The target was a serine/threonine-protein phosphatase from Aphidomorpha: MDDMSRKSCTDDDIVEGLLGAAGRLCDESRIRTLCVDARRAFLRQPMLLRLQAPIKVVGDLHGQFCDLIRLFDVTGRPPKADFLFLGDFVDRGPQSIEVITLLLALKIRYPENVHLLRGNHECRAVNIRYGFYRECRSRYGLLAGTRLWRAFNRTFDCMPVAAVISGLIFCTHGGLSPDLQHMAQIDRIRRPTTVPRRGMLCDLLWSDPAAVPIQGWRKNVRRNVSYVFGADRVADFLSRFRLQMVVRAHQCVDGGYQYFAGRKLVTVFSAPNYNGYGFPGAIMSVSKHFECTFQLIPIVAATHKRRISVRRTASKKPKLC

The starting design was a 63-residue minibinder: MKTEPIPSFLKEKAKKKTKADAELEILKIKGKFRFYQFYYENKNGNESFFLARDLKELLKFLK

Co-folded model of the target and the binder:
Amino acid sequence: MDDMSRKSCTDDDIVEGLLGAAGRLCDESRIRTLCVDARRAFLRQPMLLRLQAPIKVVGDLHGQFCDLIRLFDVTGRPPKADFLFLGDFVDRGPQSIEVITLLLALKIRYPENVHLLRGNHECRAVNIRYGFYRECRSRYGLLAGTRLWRAFNRTFDCMPVAAVISGLIFCTHGGLSPDLQHMAQIDRIRRPTTVPRRGMLCDLLWSDPAAVPIQGWRKNVRRNVSYVFGADRVADFLSRFRLQMVVRAHQCVDGGYQYFAGRKLVTVFSAPNYNGYGFPGAIMSVSKHFECTFQLIPIVAATHKRRISVRRTASKKPKLC
Amino acid sequence: MKTEPIPSFLKEKAKKKTKADAELEILKIKGKFRFYQFYYENKNGNESFFLARDLKELLKFLK
Repeated sequence: MDDMSRKSCTDDDIVEGLLGAAGRLCDESRIRTLCVDARRAFLRQPMLLRLQAPIKVVGDLHGQFCDLIRLFDVTGRPPKADFLFLGDFVDRGPQSIEVITLLLALKIRYPENVHLLRGNHECRAVNIRYGFYRECRSRYGLLAGTRLWRAFNRTFDCMPVAAVISGLIFCTHGGLSPDLQHMAQIDRIRRPTTVPRRGMLCDLLWSDPAAVPIQGWRKNVRRNVSYVFGADRVADFLSRFRLQMVVRAHQCVDGGYQYFAGRKLVTVFSAPNYNGYGFPGAIMSVSKHFECTFQLIPIVAATHKRRISVRRTASKKPKLC
Repeated sequence: MKTEPIPSFLKEKAKKKTKADAELEILKIKGKFRFYQFYYENKNGNESFFLARDLKELLKFLK
């Protein structure tokens, strides 16, 4: 027996490879093993995470791997800081596989410091169409790439969907739901699960604050799914659950973060120059004393060569993601 | 949830803490529950806010 097999954990090798100078990604079989381990890690957690400050809250990344590395340079890395990622790791950008592989490996290595919520793009019906499936197939070939894509989606089907920070801040990818009357409803969602076309789970991942003042709920016409909600719905939610704030992502916003409902809700988006819009990314830092601060992730000059120097007519409406 | 007027002594403490214009909101929630949201610009020029569940916690932060 020569089992000196205190093997370096495969997630340790994956983290080192991706964070090293070369930024190297491992083979498909190792990533599929990581996915199995990540699935088990998510299923050990509830659907509604209860987290403590200090913690950093990160919005959409959308496969912008180099910007994720810059984010860590700006604000620190696990395990020296705690992180809550609000979802949308994949689709749109060029390196979804690196982003999600790194984050799953960090979750497994540092399960008490790294927390990942499901976004609407962590859903097979969405990420088959918006880049992730094509990326997996292109980089690993038709057969291996399809196996890898399926492994990731089986893992996504196990991810938690909401968090409360220190009993003060409700966090989710999208927003609120008219069906959410008791927090226990979130924990009763059985996993693995797809994202249904309607209901509380759908709304948590898909809903948006209304772009114009409204009362109550309206159909989300721009997304053709779920709702937009007025400031009155935010206030009612916070009062009902004795919370102070909602933090969500899901929309690309000018300046990287944007308030709604008199600062009772904030949108955080963490992919700079997303789709060429010329906006920085942002993260929200919550200190142990509940001081909340925003840090910007700047646009790198090479990533916006076509940026018009004049942004006088920058859009006031959040961009759909 | 409704805002309430800000007592002068809290405005003075907030001003001393930040040395800049600051906004304090008192948000009344059902019954006697109040939240204090103190909004200010930190020394790096970034927007910041402090979330306190009661006056004691706010006063400790403003020390």

The site on the target comprised a helix (A235 to R240), the loop after it (R242 to Q244), a loop carrying R263, and neighbouring strands that included I169, M245, Y259, K264 and F290 to F294. All structures and binding effects described here were computed, and none was measured. Each round mutated the best design so far, called the template, and was compared with it.

## Round 1: position 49

Changing F to T at position 49, in the binder's third strand, gave a predicted gain. The starting design could not be placed reliably on the target, whereas T49 hydrogen-bonded to target Y259 and paired its backbone with that of C292. A smaller, beta-branched side chain probably suited this strand pairing. The mutant became the template.

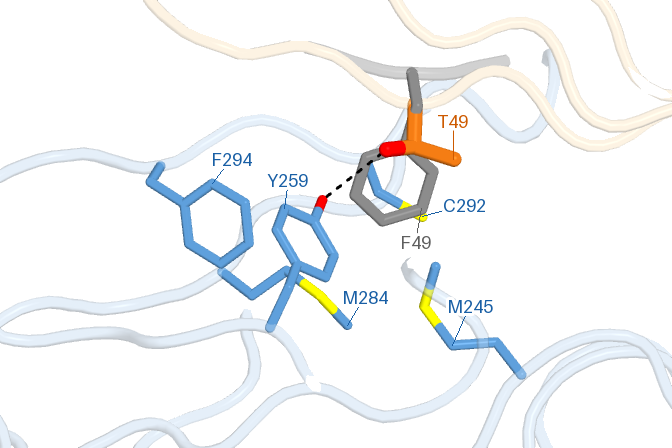
F to T at position 49 near target Y259 and C292, with the old side chain gray, the new one orange and target residues blue. Dashes in these pictures mark polar contacts in a single prediction; the discussion ignores those that don't recur across predictions.

## Round 2: positions 36 and 40

Y to H at position 36 and Y to E at position 40, both in the second strand, ranked far worse. Y36 had only grazed target Q244, while Y40 had hydrogen-bonded to E291. The mutant had no reliable placement. A glutamate might have repelled E291, but the two effects could not be separated, and both tyrosines stayed.

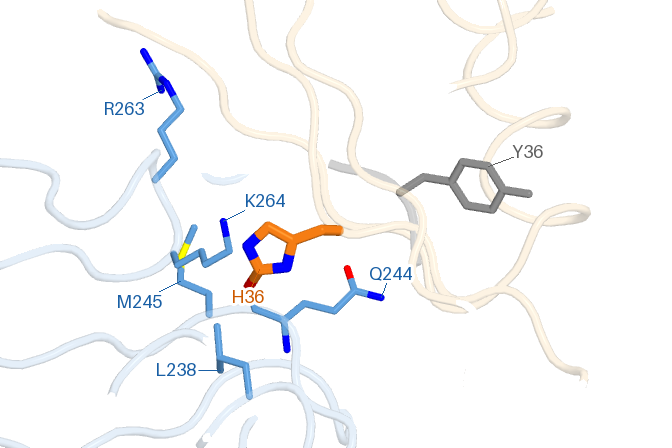
Y to H at position 36, with target Q244, R263 and K264.

## Round 3: position 33

With F to E at position 33, in the second strand, the design was a better predicted binder. The phenylalanine had rested against target R242; the glutamate formed a salt bridge with it, plausibly a better use of that positive charge. Binder F35, Q37 and R53 gained packing contacts, while I29 and F61 lost some. E33 was carried forward.

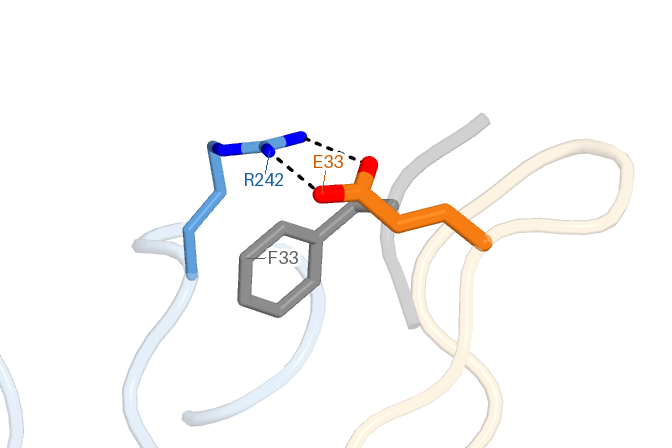
F to E at position 33, beside target R242.

## Round 4: position 51

L to M at position 51, in the third strand, produced a large predicted loss. L51 had nestled against target I169, Q244 and C292 and paired its backbone with F290. With methionine, the binder's position became uncertain. Although both residues are hydrophobic, the spot apparently suited branched leucine more than a longer, flexible chain. L51 remained.

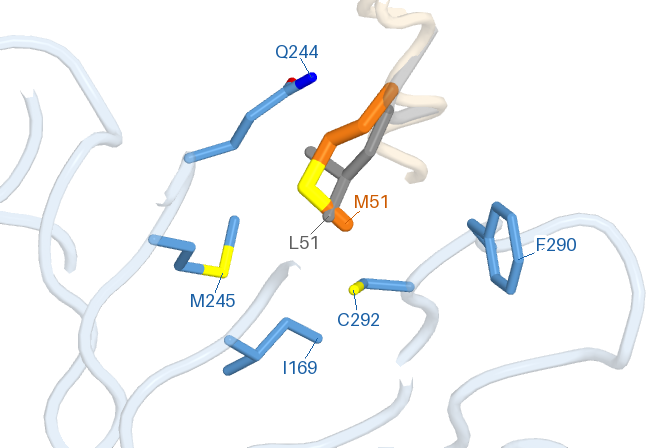
L to M at position 51, among target I169, Q244, F290 and C292.

## Round 5: positions 35 and 39

F to P at position 35 with Y to F at position 39 was far inferior by the score. In the second strand, F35 had covered target R242, L243 and Q244, and Y39 had lain against R263 and hydrogen-bonded to it. No dependable binding arrangement remained. Proline lacks a backbone NH and often disrupts strands, making it the likelier cause, though it was not tested alone. Neither mutation was kept.

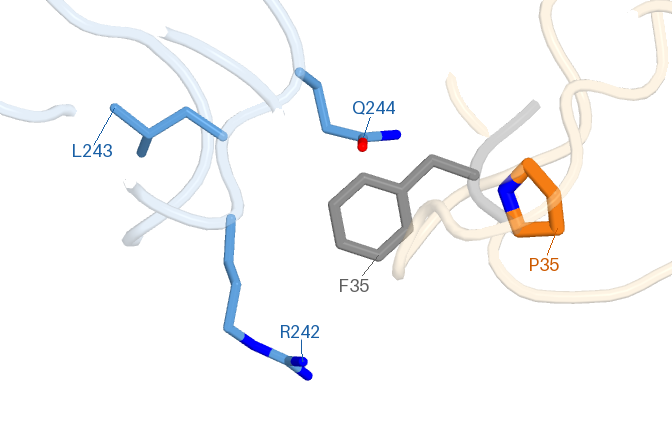
F to P at position 35, with target R242, L243 and Q244.

## Round 6: position 30

The predicted effect of K to E at position 30, in a binder loop, was negative. K30 had held a positive charge close to target R242, and the glutamate only brushed S239 and R242. Removing the like charge was not enough in this setting, and the contacts did not explain the loss. The template was unchanged.

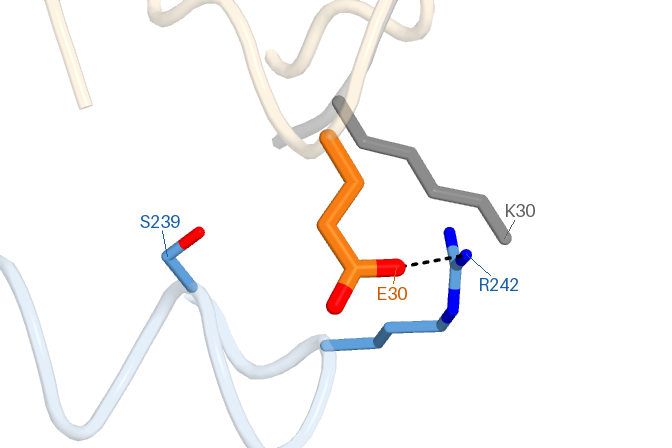
K to E at position 30, near target S239 and R242.

## Round 7: positions 2 and 39

K to P at position 2 together with Y to W at position 39 ranked better. Loop position 2 made no lasting target contact in either form. W39 gave up the tyrosine's hydrogen bond to target R263 but still lay against it, as broad aromatic rings often do with arginine. Binder E47 and F61 gained contacts with target Y257 and E291, respectively. Neither mutation could be credited alone, and both entered the template.

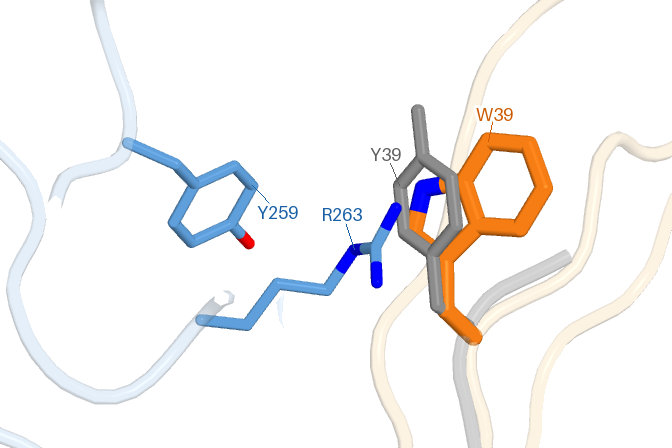
Y to W at position 39, with target Y259 and R263.

## Round 8: position 49

T to I at position 49 was superior by the score. Isoleucine lost the hydroxyl's bond to target Y259, but kept the backbone pairing with C292 and the R263 contact, and added packing against M245 and Y259. It probably filled this partly hydrophobic spot more fully while staying beta-branched. Binder E47 gained a hydrogen bond to Y259, and Q37 lost its packing against R263. I49 was adopted.

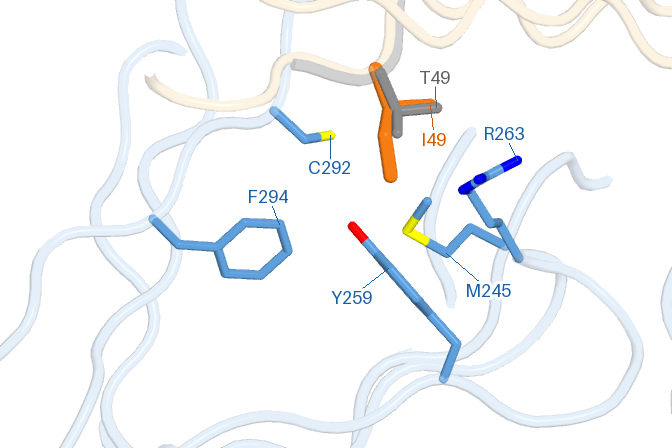
T to I at position 49, among target M245, Y259, R263 and C292.

## Round 9: positions 31 and 48

G to S at position 31 and S to V at position 48 made a poorer predicted binder. Loop position 31 had no persistent target contact before or after. In the third strand, V48 touched target E291 and T293 but could not keep the serine's hydrogen bond to E291. The binder shifted, losing its E25 salt bridge to target K264 and bringing its R34 near the like charge of R242. Either mutation might have caused this, and both were dropped.

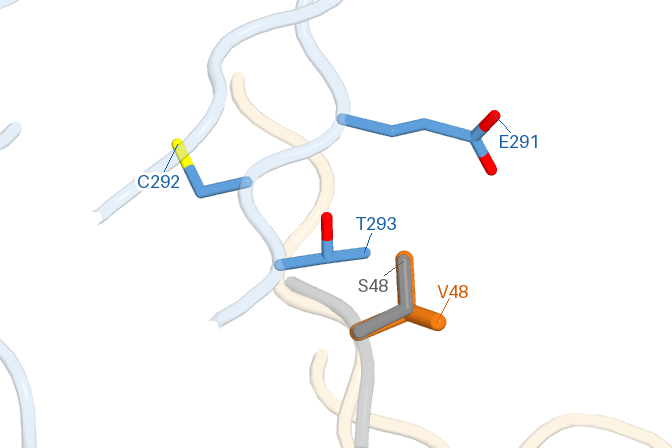
S to V at position 48, with target E291 and T293.

## Round 10: position 42

N to W at position 42, in the second strand, ranked far worse. The asparagine had no regular partner on the target, and the tryptophan only skimmed E291 and T293, while binder F61 lost its contact with E291. The bulky ring may have disturbed its neighbours, but these small changes hardly explained so large a loss. N42 stayed.

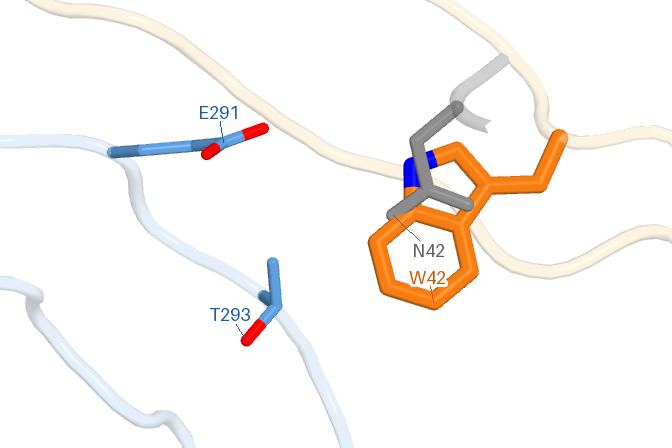
N to W at position 42, near target E291 and T293.

## Round 11: positions 3 and 25

A predicted gain followed T to I at position 3 and E to S at position 25. Loop position 3, previously without a stable contact, now met target A235, a natural partner for a nonpolar side chain. In the first strand, S25 replaced the salt bridge to target K264 with a hydrogen bond. Binder P2 and L27 gained contacts with the target helix, while L27 lost Q244 and K264 and Q37 lost a hydrogen bond to Q244. Closer contact with the helix may have helped. The pair was carried forward with its credit shared.

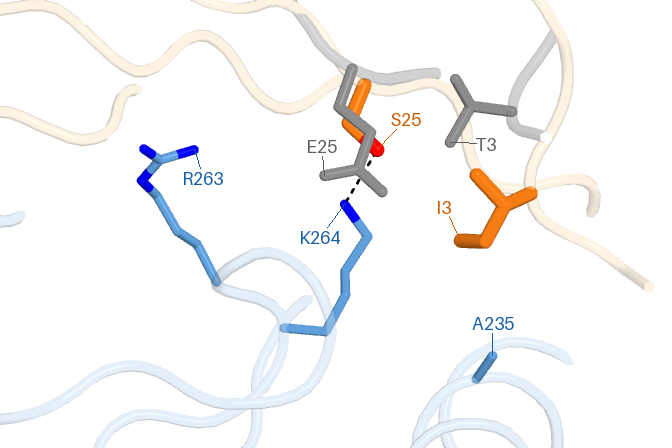
T to I at position 3 and E to S at position 25, with target A235 and K264.

## Round 12: positions 30 and 50

Combining K to Y at position 30 with F to H at position 50 had a strongly negative predicted effect. Y30 removed the like charge near target R242 but scarcely reached it. Third-strand position 50 only grazed H289, F290 and E291 in either form, and binder L27 lost contact with S239. The contacts explained little; F50 may have supported the binder's own fold. The template stood.

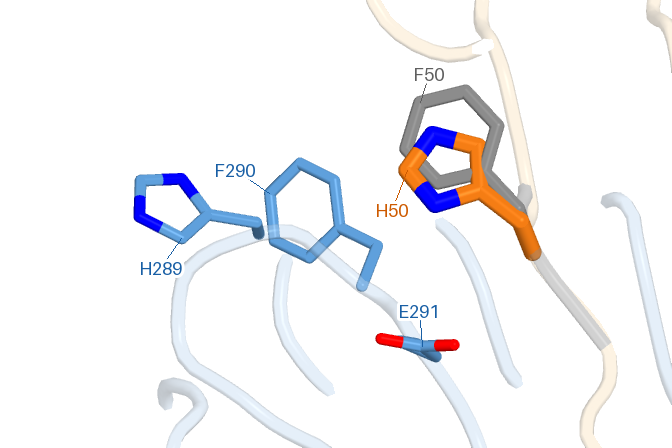
F to H at position 50, with target H289, F290 and E291.

## Round 13: positions 29 and 30

I to T at position 29 with K to E at position 30 yielded a better predicted binder. In the first strand, I29 had touched target R242, and T29 touched S239 as well. E30 removed the like charge near R242, settled against S239 and R240, and hydrogen-bonded to S239 through its backbone. Binder L27 regained K264. Since E30 alone had been a loss in round 6, its fit here probably depended on T29 or on mutations adopted in between. Both joined the template.

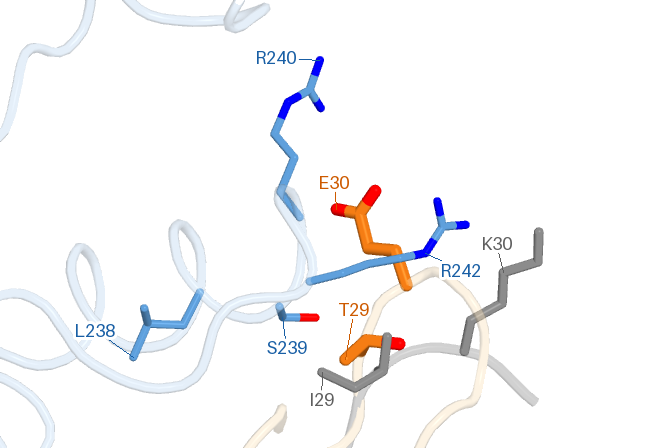
I to T at position 29 and K to E at position 30, with target S239, R240 and R242.

## Round 14: position 30

E to D at position 30 ranked about the same. The shorter acid preserved the backbone bonds and the packing at target S239 and R240 and added a hydrogen bond to S239, while binder I3 lost contact with A235. Side-chain length seemed to matter little, perhaps because the backbone did much of the work. E30 was retained.

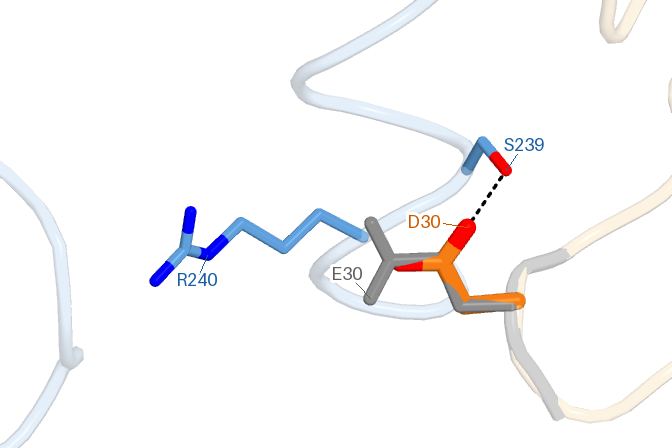
E to D at position 30, beside target S239 and R240.

## Round 15: position 36

Y to D at position 36 brought a large predicted loss. The tyrosine had made only a glancing contact with target Q244, yet the aspartate mutant could not be placed with confidence. Together with round 2, this suggested that Y36 supported the binder's own structure. Y36 was kept.

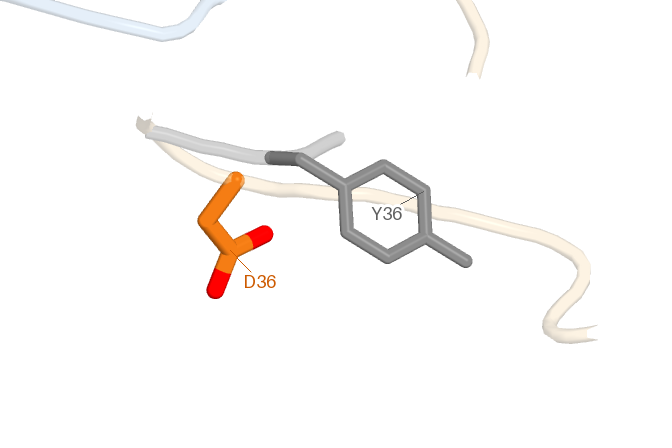
Y to D at position 36, with no target residue close enough to be drawn.

## Round 16: position 35

F to N at position 35 made a much poorer predicted binder. F35 had spanned target R242, L243 and Q244. Asparagine still touched Q244 and hydrogen-bonded to the L243 backbone, but covered less. Binder L27, T29 and E30 all lost packing against S239, although L51 gained L168. One hydrogen bond apparently could not replace the ring's broad surface, and F35 stayed.

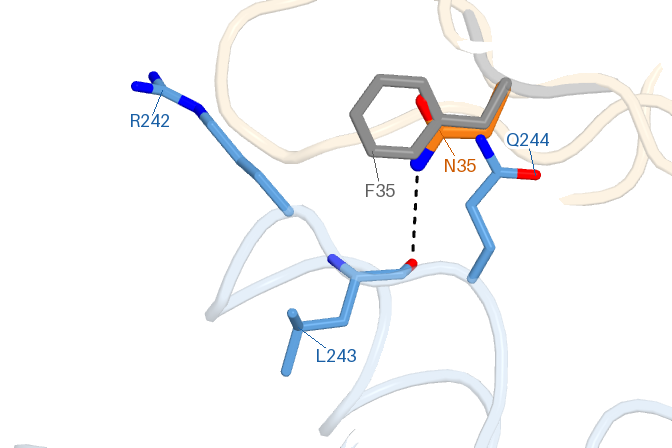
F to N at position 35, with target R242, L243 and Q244.

## The final design

The best design was the template from round 13, which ranked far better than the start and had a confidently predicted interface: MPIEPIPSFLKEKAKKKTKADAELSILKTEGKERFYQFWYENKNGNESIFLARDLKELLKFLK

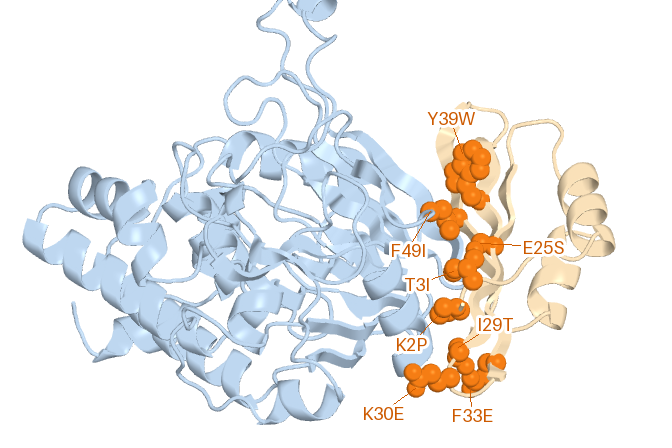
The whole final complex, with the target pale blue, the binder pale orange and side chains that differ from the start as orange spheres.

The predictions favored a binder strand paired with the target backbone at F290 and C292, carrying branched hydrophobic side chains: isoleucine at 49 against M245 and Y259, and leucine at 51 against I169. They also favored phenylalanine at 35 across the target's R242 to Q244 loop and glutamate at 33 opposite R242.

Other preferences came from paired mutations and were less certain. These were P2 and I3 by target A235, S25 at K264, W39 against R263, and T29 with an acidic residue at 30 by S239. Keeping the hydroxyls of Y40 and S48 for target E291 also appeared useful.

The predictions disfavored phenylalanine at 49, methionine at 51, tryptophan at 42 and loss of the aromatic ring at 35. They also argued against replacing Y36, and possibly F50, even though both made little contact with the target.